# Side-chain swaps in an antibody Fv against TusB

The target was the sulfurtransferase complex subunit TusB from Marinobacteraceae: MSCLHILNKAPGEPRFDACLSGLTHGDTLLLIENAVIAVVHNTTDWPEGVKLNVLLDDLEARGLKDAAVGKAWLSVDYPGFVTLTTESEKVVCW

The starting antibody Fv was: VH: QVQLVQSGAEVKKPGASVKVSCKASGYTFTYDYIHWVRQAPGQGLEWMGRIDLFTGNTKYAPRLQDRVTMTRDTSTSTVYMELSSLRSEDTAVYYCARYNVPYNSSEPSTDYWGQGTTVTVSS VL: DVVMTQSPLSLPVTLGQPASISCKSSQSLLGLFGVTLLNWFQQRPGQSPRRLIYKASDRDSGVPDRFSGSGSGTDFTLKISRVEAEDVGVYYCMQSLKALRTFGQGTRLEIK

Folding the sequences together gives this model.
Amino acid sequence: MSCLHILNKAPGEPRFDACLSGLTHGDTLLLIENAVIAVVHNTTDWPEGVKLNVLLDDLEARGLKDAAVGKAWLSVDYPGFVTLTTESEKVVCW
Amino acid sequence: QVQLVQSGAEVKKPGASVKVSCKASGYTFTYDYIHWVRQAPGQGLEWMGRIDLFTGNTKYAPRLQDRVTMTRDTSTSTVYMELSSLRSEDTAVYYCARYNVPYNSSEPSTDYWGQGTTVTVSS
Amino acid sequence: DVVMTQSPLSLPVTLGQPASISCKSSQSLLGLFGVTLLNWFQQRPGQSPRRLIYKASDRDSGVPDRFSGSGSGTDFTLKISRVEAEDVGVYYCMQSLKALRTFGQGTRLEIK
């Protein structure tokens, strides 16, 4: 069963760590809002087999778009966010 | 430009197995599925299953789940569909396809299909 | 399984005239955030299929605007405002709400 995890908590917040602990192989992660800073701060050991996605608008709003180039994250916009929900059997918000 | 190139036509006897390959080329990796769809002569499209290129996870049509296996080789960007215990009803053109909606609206929305692989099951 | 039922199965049309193809699903195709997960494919004679419409009404890149999709819930329609010779082929609806995709039976469009 695949699950889409939507995380808006930055590294260091309790729910950030809780989300990471809940990720399993085949899950999809989408970072939104302040969580997008985790893309450019290489301090997190992301679980194997998790699809890593970041909301493009939130990267741009924080001036992080250029710094995110070459990272192992797929940038998605709002329509792409909707597409992620169609590919998952359930959605969990953190 | 993305291309899906399939292996060549096959002739098989009933009870045998067939393994069709589908190589993706000319495009960057995404978190896409490769779907397998077959079409018997004069008939409609039948969805067989899908494989997640990144995770290797599969979902199969219930009618076929006991006979179909899909695998991928990430180093060669190739997926495989193997159908066992072949019957004459399995005579069809087998397509691999990528038709997911793009995750970013700035990218063109389009699908990609392999050229098809004709599998003939005859005594 | 979500059953997809198309009508008509055969559709002869005069060049330049409109065409309309119906697709009905056995359950609602409404997904999260109000998105309807219905797709339309075209297969020209001797060719691989090609997607025309996704999300019930969004055209794929390069698809002429004479093709339009509509509908919601369980009832969907593909319309061609003016049929051209290149539109000959078989049209399929497909639901993508469930991981287990299912196609309609197909509608053969022919020029009469």

The site centered on the target helix from Tyr78 to Glu87, with strands bearing Lys51 and Leu74 and loops bearing His25, Asp77 and Glu89. VL lay along the helix, while VH covered its end and the neighboring strands and loops. Binder residues are marked VH or VL, and each chain is numbered sequentially.

All structures and binding effects were computed, and none was tested by experiment. Each candidate was made from the current lead, initially the starting Fv, and its swaps were kept only if predicted binding improved.

## VH Tyr103Arg

In CDR-H3, VH Tyr103 lay against target Leu74, Val76, Thr83, Leu84 and Glu87, hydrogen-bonding to Glu87 and, backbone to backbone, to Asp77. Upon the swap to arginine, the complex was predicted to form about as readily. Arginine could not be placed reliably, leaving this tolerance unexplained.

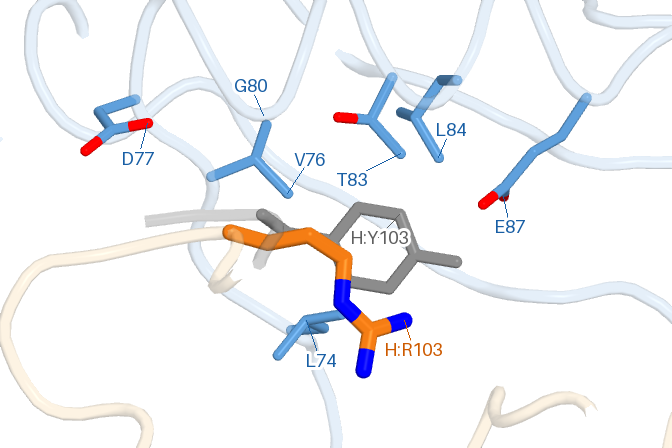
VH Tyr103Arg, with the old side chain gray, the new one orange, and target residues including Leu74, Asp77 and Glu87 blue. In every panel, a dashed line is a polar contact in that particular model; the discussion ignores those that don't recur across predictions.

## VH Thr55Ser and Ser106Arg

VH Thr55 in CDR-H2 touched target His25 and Gly26, its backbone hydrogen-bonding to His25, while VH Ser106 in CDR-H3 grazed Asp77. Relative to the current lead, predicted binding improved, and both swaps were kept. Serine retained the hydrogen bond and arginine only brushed target Ser75, so the contacts did not explain the gain.

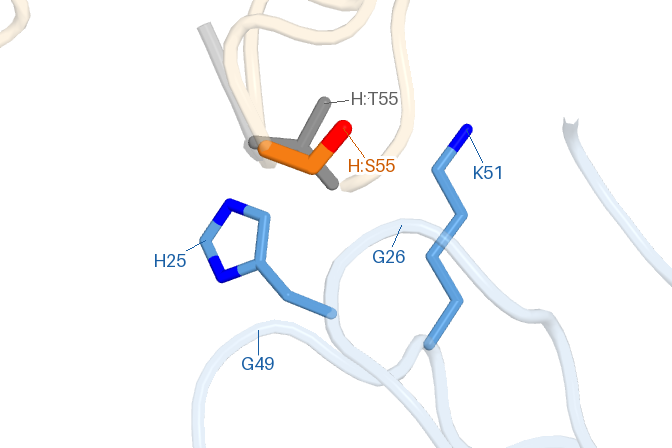
VH Thr55Ser beside target His25 and Gly26.

## VL Gly31Ala

VL Gly31 in CDR-L1 had no lasting target contact. As a result of the swap to alanine, predicted affinity was essentially neither gained nor lost. The added methyl group scarcely reached target Val82, probably too little to matter.

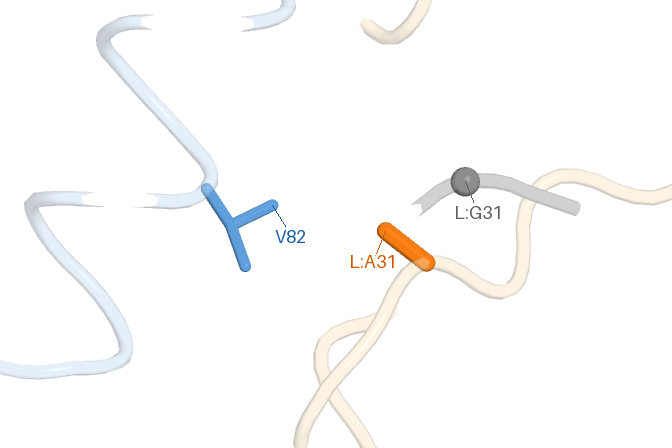
VL Gly31Ala near target Val82.

## VH Lys59Gln

VH Lys59 in CDR-H2 formed a salt bridge with target Glu89. With glutamine there, modeled affinity diminished versus the current lead. Glutamine hardly met Glu89, apparently giving up the charge pair without supplying another contact.

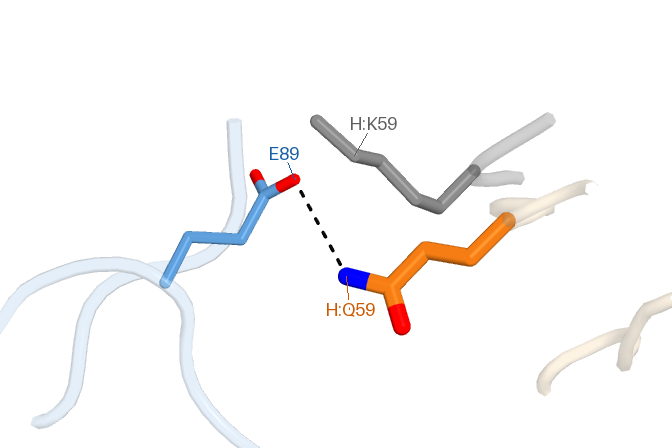
VH Lys59Gln opposite target Glu89.

## VL Leu37Ile

VL Leu37 in CDR-L1 rested on target Thr86. Upon the swap to isoleucine, the complex was expected to form about as readily. Isoleucine kept that contact, suggesting that either branching pattern served in a nonpolar side chain of this size.

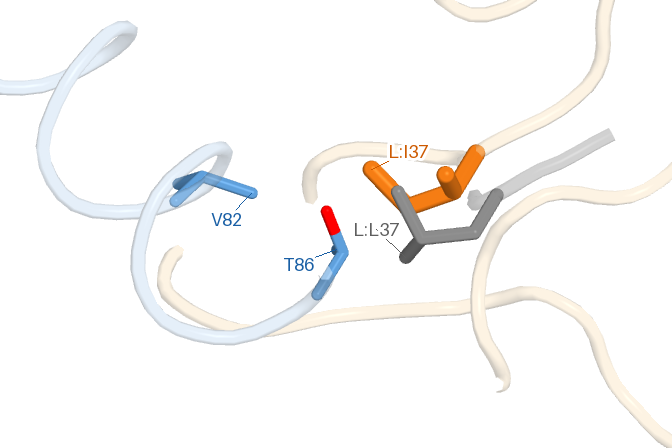
VL Leu37Ile with target Val82 and Thr86.

## VH Tyr31Thr and Tyr33Trp

In CDR-H1, VH Tyr31 lay against target Lys51 and Leu74 and hydrogen-bonded to the Leu52 backbone, while VH Tyr33 touched Glu87. Relative to the current lead, computed binding deteriorated sharply. Neither new residue had a dependable modeled position. Threonine may have been too short or tryptophan too bulky, but the pair did not separate these possibilities.

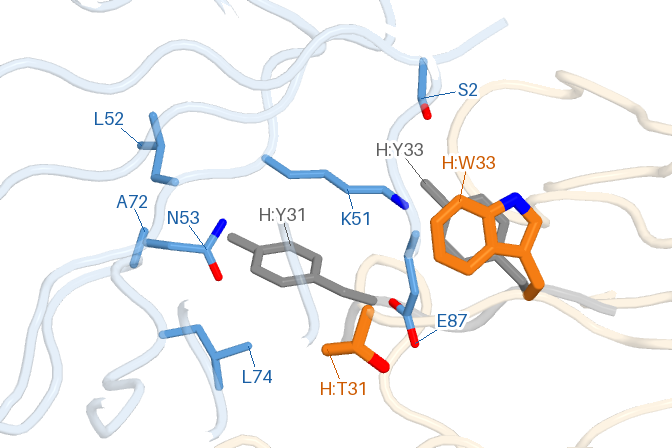
VH Tyr31Thr and Tyr33Trp with target Lys51, Leu52, Leu74 and Glu87.

## VL Leu37Thr

VL Leu37, still against target Thr86, was next changed to threonine. As a result, predicted affinity fell. The new residue's placement was uncertain, but since isoleucine had been tolerated, threonine was plausibly too small or too polar.

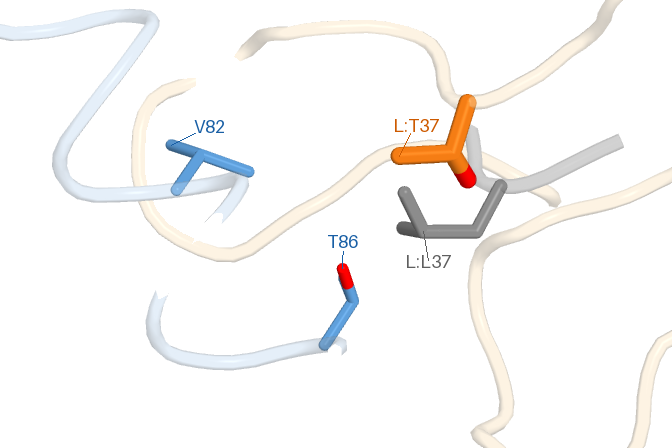
VL Leu37Thr with target Val82 and Thr86.

## VL Ala99Ile

VL Ala99 in CDR-L3 made only glancing contact with target Thr86. With isoleucine, predicted affinity improved greatly over the current lead, and the swap was kept. Isoleucine settled against target Glu87, Ser88 and Glu89, probably filling space beyond alanine's reach. Even charged residues offer methylene groups for such packing.

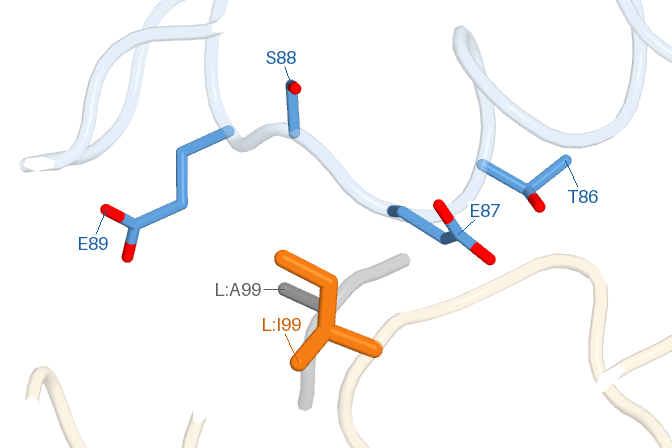
VL Ala99Ile beside target Thr86 through Glu89.

## VL Phe33Ile

VL Phe33 in CDR-L1 nestled against target Tyr78, Phe81 and Val82. Upon the swap to isoleucine, the complex was predicted to form less readily. Isoleucine touched Tyr78, Pro79 and Val82 but missed Phe81, suggesting that a ring better suited this aromatic patch.

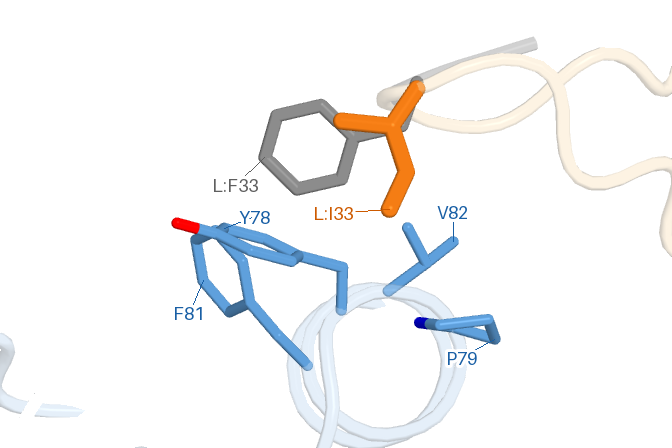
VL Phe33Ile among target Tyr78, Pro79, Phe81 and Val82.

## VH Lys59Leu and Arg106Ser

VH Lys59 paired with target Glu89, while VH Arg106 now sat near the like charge of target Lys65. Relative to the current lead, modeled binding stayed about the same. Leucine leaned on Glu89, serine made no persistent contact, and VL Arg101 gained a hydrogen bond to the target Thr86 backbone. New contacts or relief of repulsion may have offset the lost salt bridge.

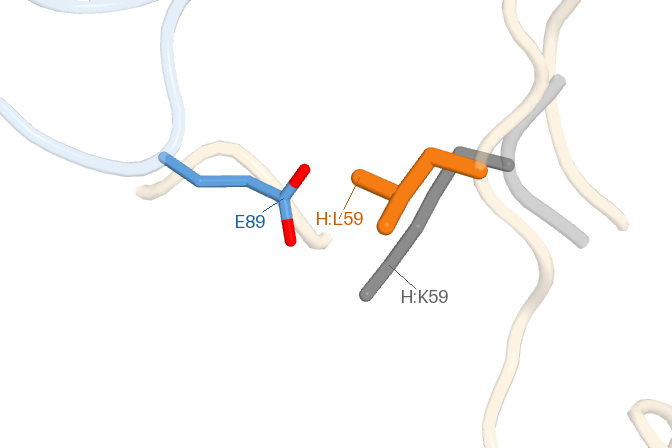
VH Lys59Leu opposite target Glu89.

## VH Tyr33Asn and VL Val35Lys

VH Tyr33 hydrogen-bonded to target Lys51 and touched Glu87, while VL Val35 in CDR-L1 rested on Val82. As a result of the two swaps, much predicted affinity was lost.

Asparagine scarcely reached Glu87, and lysine stayed on Val82. Among hydrogen bonds to the target backbone, VH Arg50 lost one to Glu87, while VL Lys55 and VL Arg101 gained ones to Pro79 and Thr86. Removing the ring, putting a charge beside nonpolar Val82, or both could have been responsible.

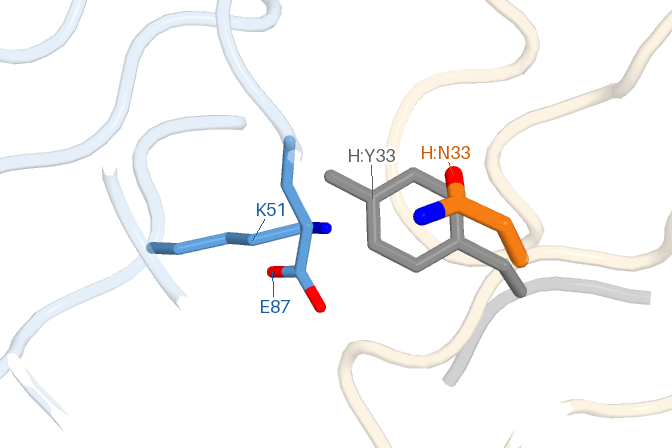
VH Tyr33Asn with target Lys51 and Glu87.

## VL Val35Met and Lys55Phe

VL Val35 touched target Val82, and VL Lys55 in CDR-L2 skimmed Pro79 and Thr83. With methionine and phenylalanine, computed affinity improved over the current lead, and both were kept. Each covered Pro79 and Val82, and VL Arg101 gained a hydrogen bond to the target Thr86 backbone. Fuller burial of this nonpolar patch was a likely reason, though neither swap was tested alone.

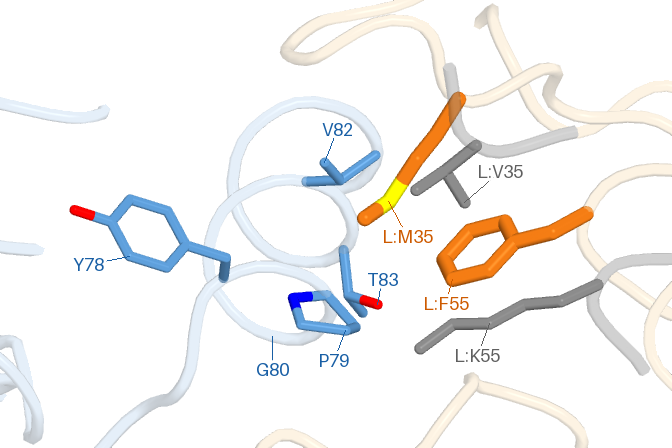
VL Val35Met and Lys55Phe near target Pro79, Val82 and Thr83.

## VH Arg50His and VL Ile99Tyr

VH Arg50 in CDR-H2 hydrogen-bonded to the target Glu87 backbone, and VL Ile99 lay against Glu87 and Glu89. Relative to the current lead, predicted binding deteriorated greatly. Tyrosine kept both packing partners, but histidine made no stable contact, and VH Tyr33 lost its bond to target Lys51. The missing hydrogen bonds or crowding by tyrosine might have caused the drop.

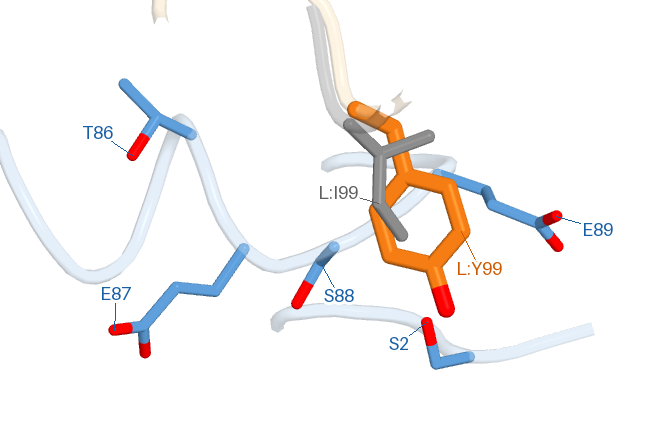
VL Ile99Tyr beside target Glu87, Ser88 and Glu89.

## VL Arg101Gln

VL Arg101 in CDR-L3 hydrogen-bonded to the target Thr86 backbone. As a result of the swap to glutamine, little modeled affinity was gained or lost. Glutamine held no steady contact, VL Leu32 picked up target Thr85, and VL Phe55 left Val82. The arginine's bond therefore seemed dispensable.

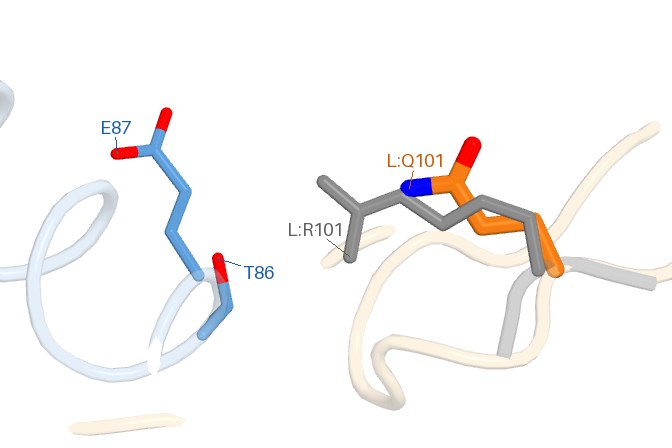
VL Arg101Gln near target Thr86 and Glu87.

## VH Asn104Thr and VL Phe55Lys

VH Asn104 in CDR-H3 hydrogen-bonded to the target Ser75 backbone, and VL Phe55 covered Pro79 and Val82. With threonine and lysine, predicted affinity diminished steeply versus the current lead.

Threonine merely brushed target Asp77, lysine hydrogen-bonded to Thr83 and the Pro79 backbone, and VL Leu32 reached target Thr85. These additions apparently could not replace the lost bond and ring packing, whose separate costs remained unknown.

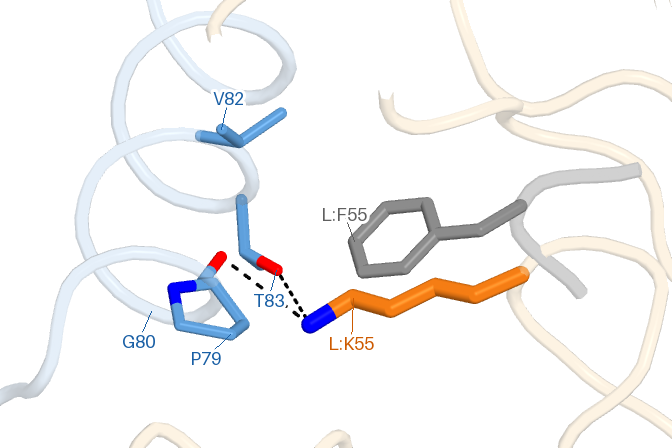
VL Phe55Lys with target Pro79, Val82 and Thr83.

## VL Ser96Gly and Arg101Phe

In CDR-L3, VL Ser96 grazed target Thr86, whose backbone accepted a hydrogen bond from VL Arg101. Upon both swaps, the complex was predicted to form less readily. Both new residues only skimmed Thr86, while VL Leu32 gained contact with target Thr85. Because losing the arginine's bond had been tolerated with glutamine, glycine's flexibility or phenylalanine's bulk seemed a likelier cause.

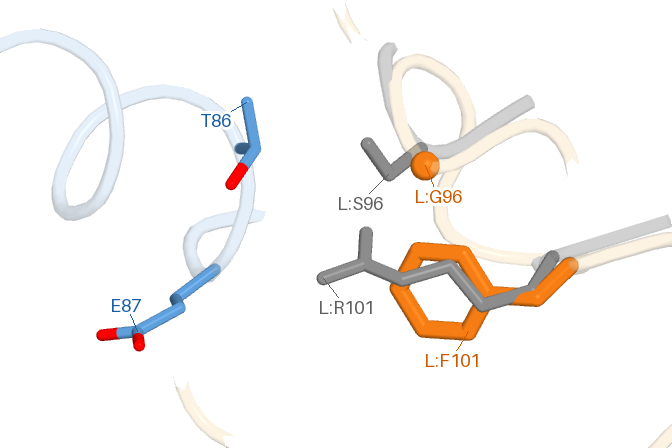
VL Ser96Gly and Arg101Phe near target Thr86 and Glu87.

## VL Leu32Ile

VL Leu32 in CDR-L1 rested on target Phe81. Upon the swap to isoleucine, the complex was expected to form about as readily. Isoleucine touched Phe81, Val82 and Thr85, but this wider contact perhaps buried little extra surface.

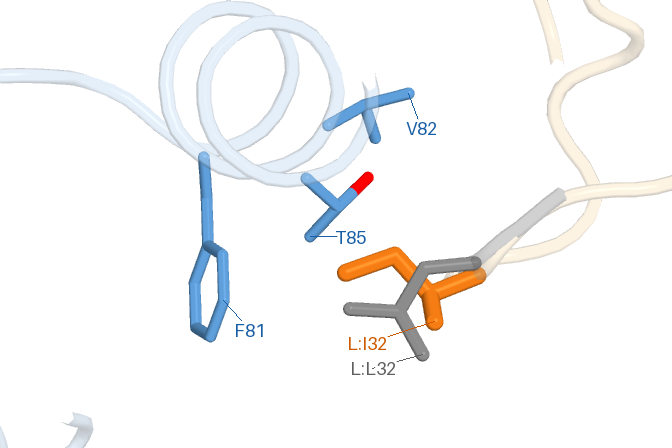
VL Leu32Ile with target Phe81, Val82 and Thr85.

## VH Asp52Asn

VH Asp52 in CDR-H2 formed a salt bridge with target Lys51. With asparagine, predicted binding deteriorated sharply relative to the current lead. Asparagine made no lasting contact, and Lys51 also lost its hydrogen bond to VH Tyr33 and its packing with VH Phe54. Since the swap preserved size, the negative charge had probably held the lysine among these partners.

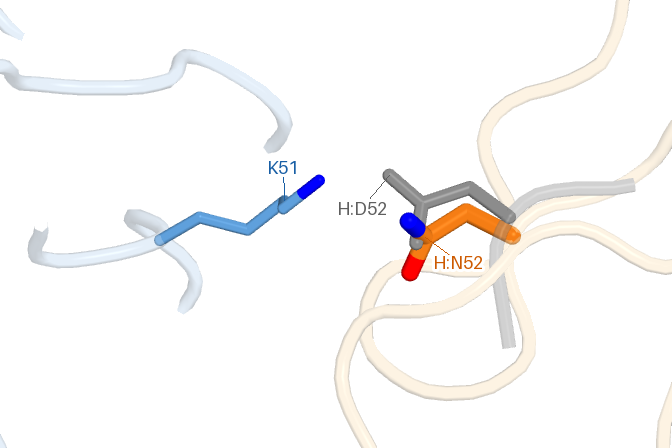
VH Asp52Asn opposite target Lys51.

## The final lead and the target's preferences

The best candidate carried VH Thr55Ser and Ser106Arg with VL Val35Met, Lys55Phe and Ala99Ile. Its interface was modeled with confidence, and its predicted binding far exceeded that of the starting Fv.

Its sequence was: VH: QVQLVQSGAEVKKPGASVKVSCKASGYTFTYDYIHWVRQAPGQGLEWMGRIDLFSGNTKYAPRLQDRVTMTRDTSTSTVYMELSSLRSEDTAVYYCARYNVPYNSREPSTDYWGQGTTVTVSS VL: DVVMTQSPLSLPVTLGQPASISCKSSQSLLGLFGMTLLNWFQQRPGQSPRRLIYFASDRDSGVPDRFSGSGSGTDFTLKISRVEAEDVGVYYCMQSLKILRTFGQGTRLEIK

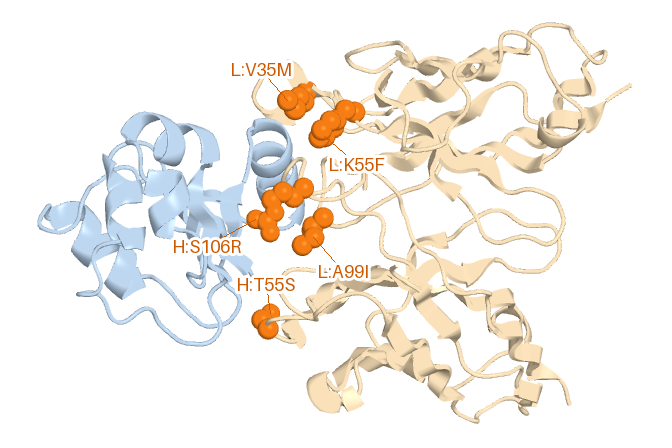
The final complex, with the target pale blue, the binder pale orange, and side chains that differ from the start as orange spheres.

Around target Lys51, the predictions favored a negative charge at VH Asp52, flanked by the rings of VH Tyr31, Tyr33 and Phe54. Along the helix they favored nonpolar side chains: aromatic VL Phe33 by target Phe81, VL Met35 and Phe55 together over target Pro79 and Val82, leucine or isoleucine at VL position 37, and VL Ile99 at the helix's end. VH Lys59 was preferred to glutamine opposite target Glu89. Keeping the hydrogen bonds from VH Arg50 and Asn104 to the target backbone also appeared useful, although the evidence for these, as for the CDR-H1 tyrosines, came only from paired swaps.

The predictions argued against neutralizing VH Asp52, removing the VL Phe33 ring, or making VL Leu37 small and polar. They tolerated the single swaps at VH Tyr103 and VL Arg101, so a modeled contact alone did not establish that a side chain was needed.